The starting design is a nanobody directed at Immunity protein 53 from Hyphomicrobiales, possibly a single domain of that protein.

Target sequence: MDLRWSINLLEDGAVVTQDGEYLGTWGIDESDAIYEFTPDGAADPLLCSGFVKFLCDHIKQWHSQQQSGGA

Starting nanobody: QVQLVESGGGLVQAGGSLRLACIASGRSISDFNVAWFRQAPGKEREFVAAIFWIAGATYYGESVKGRFTISRDNAKNTVYLQMNRLKPEDTAVYFCAADDDSVMLIPDANGYDFWGQGTQVTVSS

Co-folded model of the target and the binder:
């Protein structure tokens, strides 16, 4: 398993940071080609996109906000 | 620049149905992620439903899932919200919102840049 990106979308549906932190799940509807991100512990998707790159960029932004918003 | 106008609100008895329209002008509605939010007096704005501009994927808040249907008619430049089996707790001002990003922040009102003025829906028991 190769974690070379800031945000990695693994084949088993896991979303993991480069350092191995589990963020939640992702899914794809192959007939619609829509990628969805559901944060760990959430019942419903937070983000969706037709483009993996944009989804990952927004997951990274979201994760950064979670880390800094604790102050 | 896009302008959104909601219509179709009104008074309806519990168990009834109502169809809201979000009519866009200035730009094609097909370029936008579109969502409905609602706000009852003294409450925070609540996510109701959304439709993603890519492939028309739809998402619903838990309180309306199975009762409400969002749809888009590009020829009329309009997004609809079909509301069935209405309950008194559905009473609120309903707002249409839009965003032209390739990523939709599905339930977060802050993800939407353009807003209509709202239409009142009142469900009597």

All structures and effects on binding here come from computation, not experiment. Residues are numbered sequentially along each chain, without an antibody numbering scheme.

The binder's CDR3 loop lies along the target's Leu46–Ser49 strand, making backbone hydrogen bonds, and reaches Phe51 and the helix bearing Phe54 and His58. CDR2 rests on the target's Ile34, Glu36 and Cys48. Each round substitutes binder residues in the working design, the best so far.

## Round 1

The binder's Ser102 touches target Ser49, Phe51 and Phe54, while Ile106 packs along Pro45–Cys48. What follows from p.Ser102Gln/p.Ile106Arg?

Prediction: Decline, and a steep one. No reliable pose emerges. A charge may be unwelcome on this largely nonpolar strand, though either substitution could be responsible.

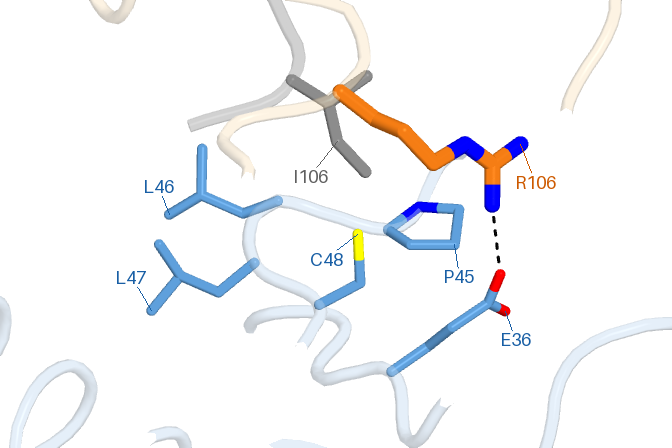
p.Ile106Arg beside target Glu36 and Pro45–Cys48, with the old side chain gray, the new one orange and target residues blue. These views use one predicted model apiece and draw its polar contacts as dashes; the description keeps to bonds found in a majority of the models.

## Round 2

The binder's Ala55 grazes target Ile34, and Val103 nestles among Leu47, Ser49, Phe54 and His58. Does p.Ala55Ile/p.Val103Phe weaken binding?

Prediction: Yes, greatly. The model cannot place the binder with confidence. A phenyl ring may overfill the valine's niche, but its effect is not isolated.

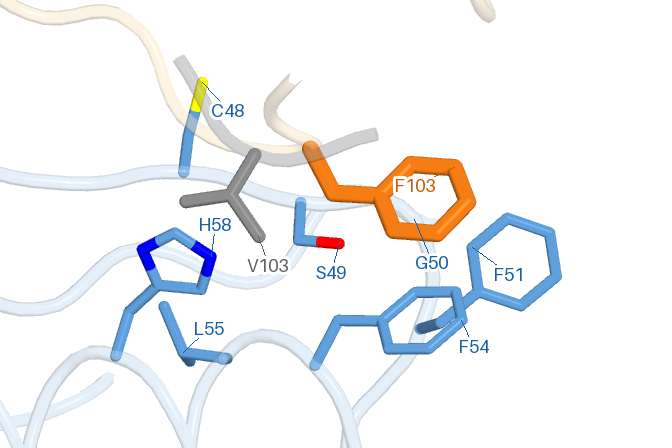
p.Val103Phe, overlaid on the earlier pose, near target Leu55, Phe54 and His58.

## Round 3

The binder's Ile54 leans on target Ile34, Ala57 brushes it, and Met104 pairs its backbone with Cys48. What does p.Ile54Ser/p.Ala57Phe/p.Met104Phe do to affinity?

Prediction: Lowers it sharply. Docking becomes uncertain, perhaps because the added rings crowd the interface.

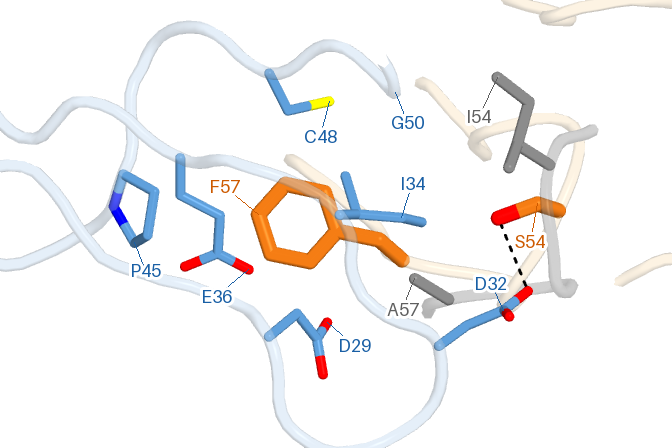
p.Ile54Ser/p.Ala57Phe near target Asp29, Ile34 and Glu36.

## Round 4

The binder's Phe52 covers target Ile34, Cys48 and Ser49, with Ala57 just reaching Ile34. How does p.Phe52Tyr/p.Ala57Arg rate?

Prediction: Beneficial, most likely. Tyr52 keeps the ring's packing and adds a hydrogen bond to the target's Gly50 backbone. Arg57 packs on Ile34 and forms salt bridges with Asp29 and Glu36, although binder Ile54 leaves Ile34. Either gain could explain the result, and both substitutions enter the working design.

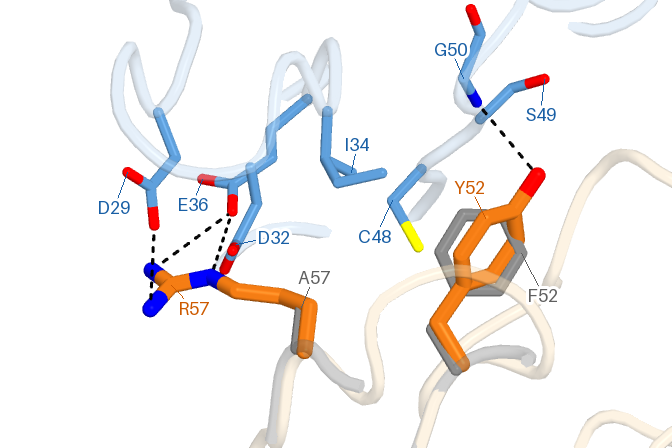
p.Phe52Tyr/p.Ala57Arg with target Asp29, Ile34, Glu36 and Gly50.

## Round 5

The binder's Ser102 hydrogen-bonds through its backbone to target Ser49 and meets Phe51 and Phe54. Does p.Ser102Phe bind more tightly or more loosely?

Prediction: More tightly. The partners stay the same, but a ring probably covers the target's aromatic patch better than a small polar side chain. Phe102 is kept.

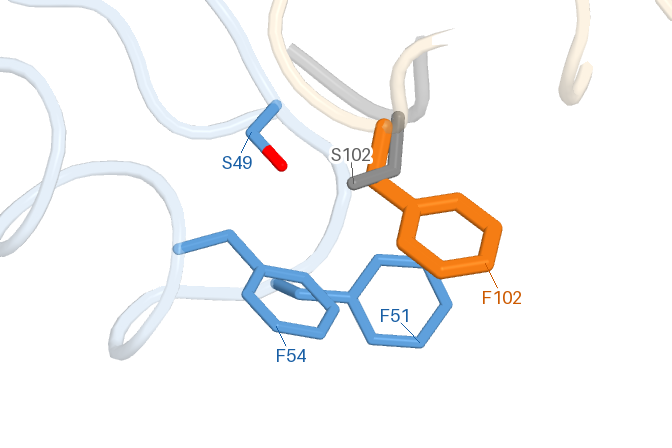
p.Ser102Phe beside target Ser49, Phe51 and Phe54.

## Round 6

The binder's Tyr52 packs against target Ile34, Cys48 and Ser49 and bonds to Gly50. How would you characterise p.Tyr52Asn?

Prediction: Severely impaired binding. No convincing complex forms. Asparagine can hydrogen-bond, but presumably lacks the reach and surface of a ring.

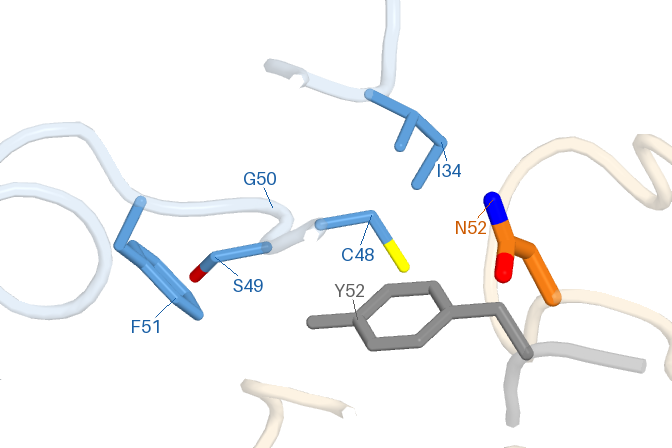
p.Tyr52Asn near target Ile34 and Cys48–Phe51.

## Round 7

The binder's Phe102 sits on target Phe51 and Phe54, and Ile106 spans Pro45–Cys48. Which word describes the consequence of p.Phe102Ile/p.Ile106Val?

Prediction: Decline, a large one. Ile102 retains its partners, but Val106 no longer reaches Pro45 or Leu47, and a salt bridge from binder Lys65 to target Asp44 disappears. Thinner packing is a plausible cause.

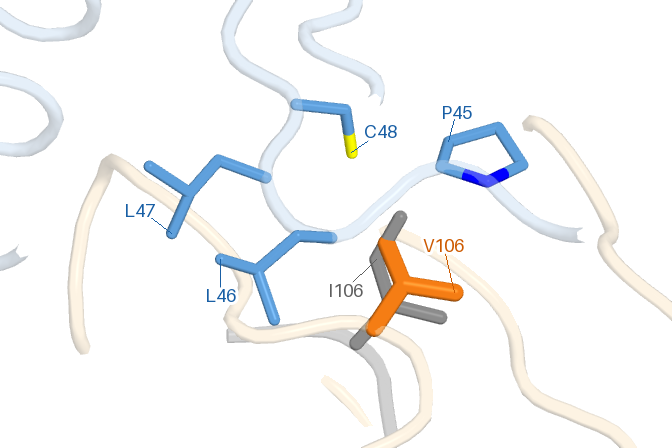
p.Ile106Val against target Pro45–Cys48.

## Round 8

The binder's Tyr52 lies on target Ile34 and Cys48, Arg57 pairs with Asp29 and Glu36, and Ile106 follows Pro45–Cys48. Is p.Tyr52Asn/p.Arg57Ser/p.Ile106Phe a weaker binder?

Prediction: Yes, far weaker. The pose is unresolved. Asn52 was damaging alone, so this says little about the other substitutions.

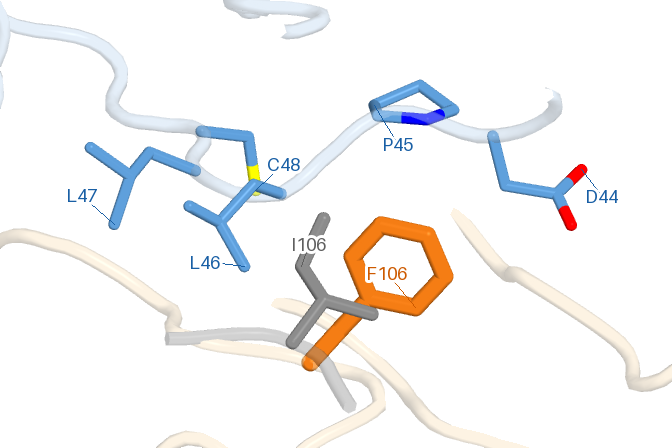
p.Ile106Phe beside target Asp44–Cys48.

## Round 9

The binder's Arg57 bridges to target Asp29 and Glu36, while Phe102 contacts Phe51 and Phe54. How does p.Arg57Ala/p.Phe102Tyr affect affinity?

Prediction: Lowers it substantially. No trustworthy pose remains. Alanine cannot make the salt bridges, a likely cost, though the new hydroxyl at 102 may also matter.

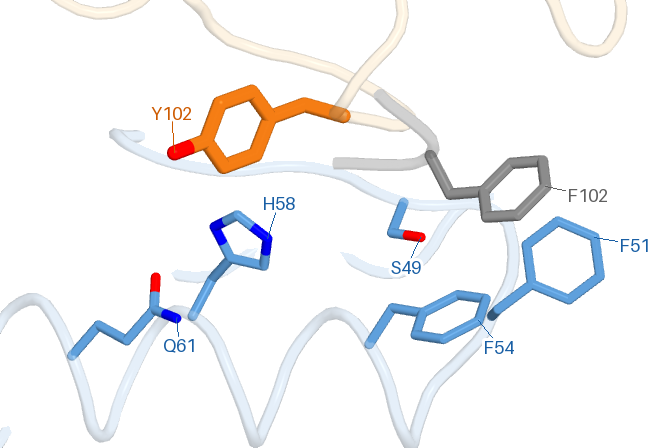
p.Phe102Tyr, overlaid on the earlier pose, near target Phe51, Phe54 and His58.

## Round 10

The binder's Ile106 packs along target Pro45–Cys48 and shares a backbone hydrogen bond with Leu46. How should p.Ile106Val alone be rated?

Prediction: Most likely very harmful. Removing one methyl group leaves the placement uncertain. Together with round 7, this suggests that the strand needs isoleucine's full reach.

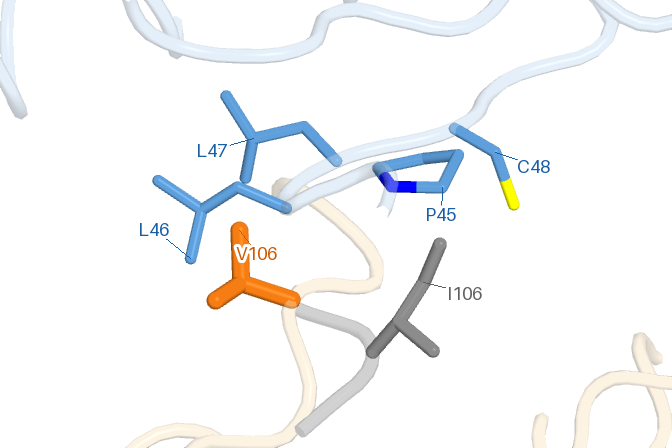
p.Ile106Val, overlaid on the earlier pose, with target Pro45–Cys48.

## Round 11

The binder's Gly56 has no stable target contact, and Leu105 rests on target Leu47. Is binding tighter or looser with p.Gly56Asp/p.Leu105Arg?

Prediction: Tighter. Asp56 makes no lasting contact, and Arg105 still packs on Leu47, probably through its hydrocarbon stem. The contacts do not explain the gain. Both substitutions are carried forward.

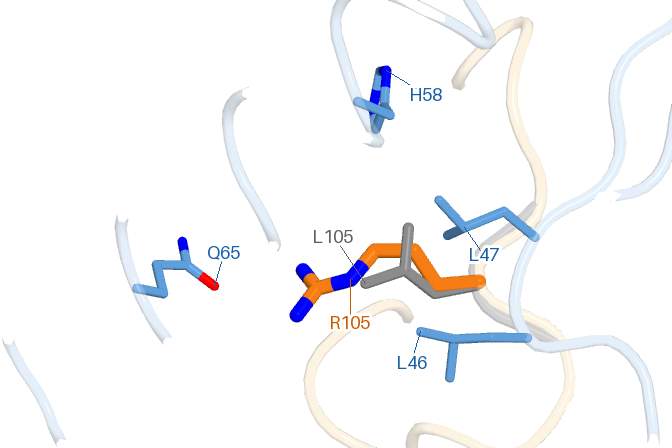
p.Leu105Arg near target Leu46, Leu47, His58 and Gln65.

## Round 12

The binder's Ile54 now touches target Phe51, Ala55 touches Asp32, and Asp101 hydrogen-bonds to His58. What is the outcome of p.Ile54Val/p.Ala55Arg/p.Asp101Leu?

Prediction: Badly impaired binding. The binder finds no dependable position. Leucine cannot keep the bond to His58, and arginine may crowd position 55, but these effects cannot be separated.

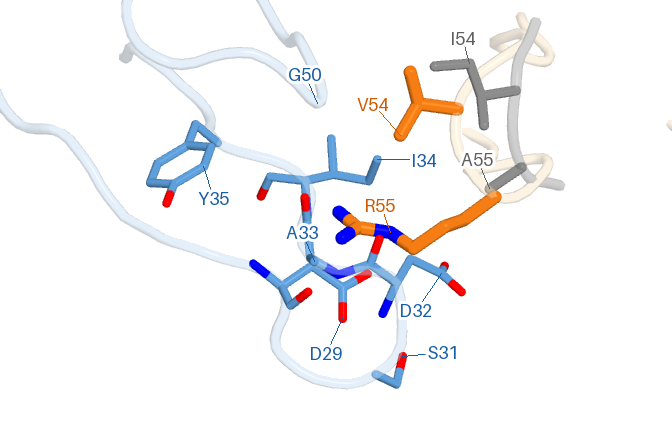
p.Ile54Val/p.Ala55Arg, overlaid on the earlier pose, near target Asp29, Asp32 and Ile34.

## Round 13

The binder's Trp53 skims target Phe51, and Pro107 lies against Leu46. What consequence does p.Trp53Arg/p.Pro107Gly have for binding?

Prediction: None, or nearly so. Neither new residue holds a contact, and binder Ala55 leaves Asp32, suggesting these contacts are peripheral. The working design stays as it is.

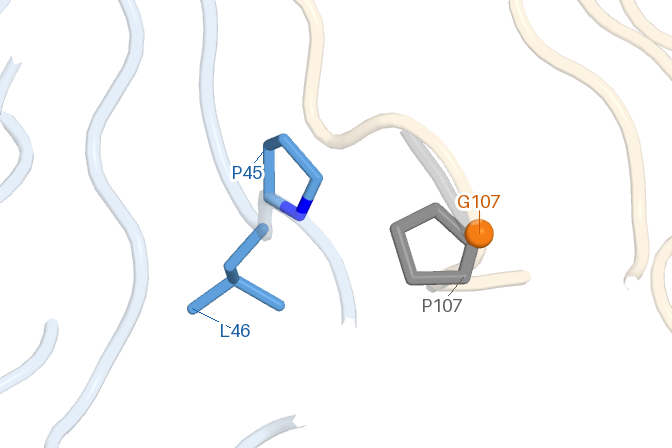
p.Pro107Gly beside target Pro45 and Leu46.

## Round 14

The binder's Arg57 pairs with target Asp29 and Glu36, while Tyr59 hydrogen-bonds to Glu36 and packs on Cys48. Does p.Arg57Ser/p.Tyr59Asp make binding weaker?

Prediction: Yes, much weaker. No credible pose is found. Removing a positive charge and adding a negative one beside this acidic patch probably turns attraction into repulsion.

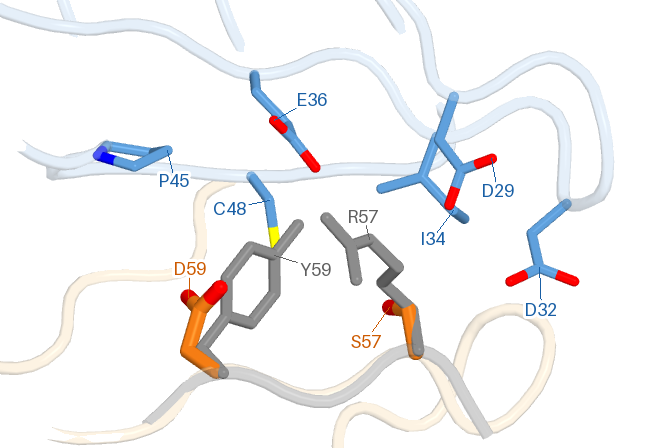
p.Arg57Ser/p.Tyr59Asp, overlaid on the earlier pose, near target Asp29, Asp32 and Glu36.

## Round 15

The binder's Ile54 meets target Phe51, and Pro107 meets Leu46. What happens to affinity with p.Ile54Asn/p.Pro107Gly?

Prediction: It falls steeply. Both contacts vanish, binder Ala55 parts from Asp32, and the pose shifts. Gly107 was tolerated in round 13, so Asn54 may be unfavorable in this setting.

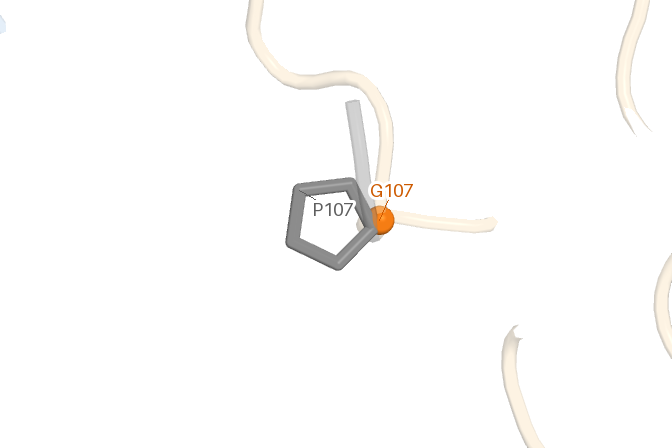
p.Pro107Gly, with the old binder overlaid on the new pose and no target residue near enough to draw.

## Round 16

The binder's Ile54 contacts target Phe51, and Arg105 contacts Leu47. What rating does p.Ile54Tyr/p.Arg105Asn earn?

Prediction: Strongly harmful, most likely. Tyr54 only brushes Ala33 and Ile34, binder Ala55 loses Asp32, and Asn105 stays on Leu47. The ring may fit poorly, or the lost charge may matter.

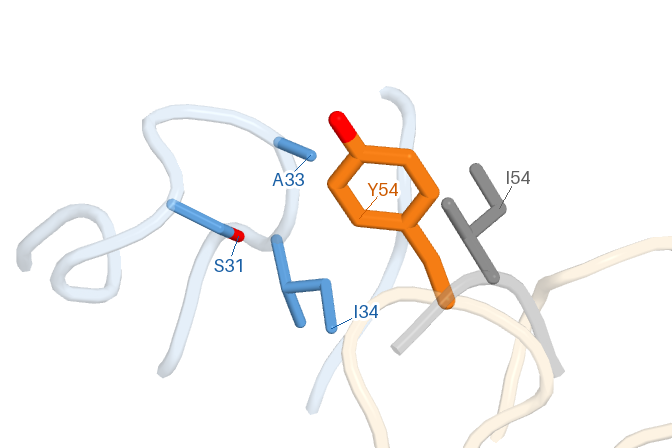
p.Ile54Tyr, with the old binder overlaid on the new pose, near target Ser31, Ala33 and Ile34.

## Round 17

The binder's Trp53 grazes target Phe51, Ile54 packs against it, and Pro107 rests on Leu46. Does p.Trp53Arg/p.Ile54Asn/p.Pro107Gly bind more tightly or more loosely?

Prediction: More tightly. None of the new residues holds a target contact and binder Ala55 leaves Asp32, but Arg57 gains a salt bridge to Asp32. Given rounds 13 and 15, Arg53 and Asn54 appear to depend on each other, perhaps letting CDR2 settle closer to the acidic patch. All three are kept.

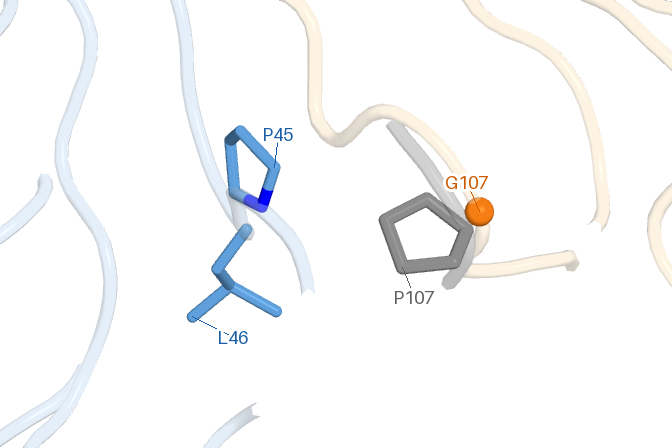
p.Pro107Gly next to target Pro45 and Leu46.

## The resulting design

Round 17 gives the best design, with a confidently modelled interface and far better predicted binding than the start. It carries p.Phe52Tyr/p.Trp53Arg/p.Ile54Asn/p.Gly56Asp/p.Ala57Arg/p.Ser102Phe/p.Leu105Arg/p.Pro107Gly.

Final nanobody: QVQLVESGGGLVQAGGSLRLACIASGRSISDFNVAWFRQAPGKEREFVAAIYRNADRTYYGESVKGRFTISRDNAKNTVYLQMNRLKPEDTAVYFCAADDDFVMRIGDANGYDFWGQGTQVTVSS

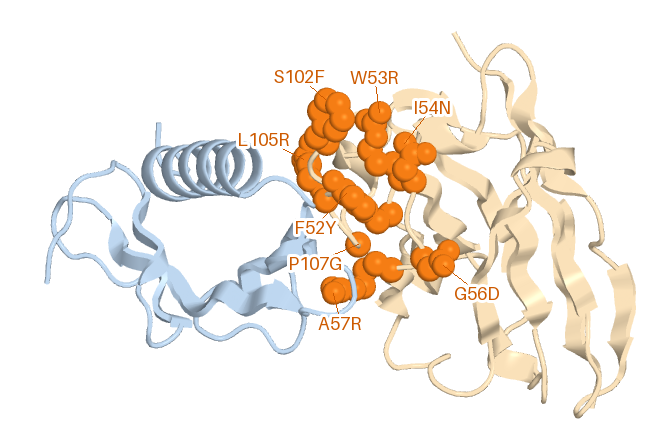
The whole final complex, with the target pale blue, the binder pale orange and the substituted side chains as orange spheres.

## What this target wants

The predictions favor a CDR3 that pairs with the target's Leu46–Ser49 strand through the backbones of binder positions 102, 104 and 106. They favor isoleucine at 106 and phenylalanine at 102, against target Phe51 and Phe54. Val103 and Asp101, both meeting target His58, seem worth keeping, though neither is tested alone.

In CDR2, they favor an aromatic ring at 52 over target Ile34 and Cys48, with tyrosine also reaching Gly50. Arginine at 57 suits the acidic cluster of Asp29, Asp32 and Glu36, supported by Tyr59. Positions 53, 54 and 107 can give up their contacts, but only in some combinations.

The clearest things to avoid are trading the ring at 52 for asparagine and shortening Ile106. With less certainty, the predictions also disfavor removing Arg57, placing an acid at 59, and adding bulky rings at 103, 104 or 106.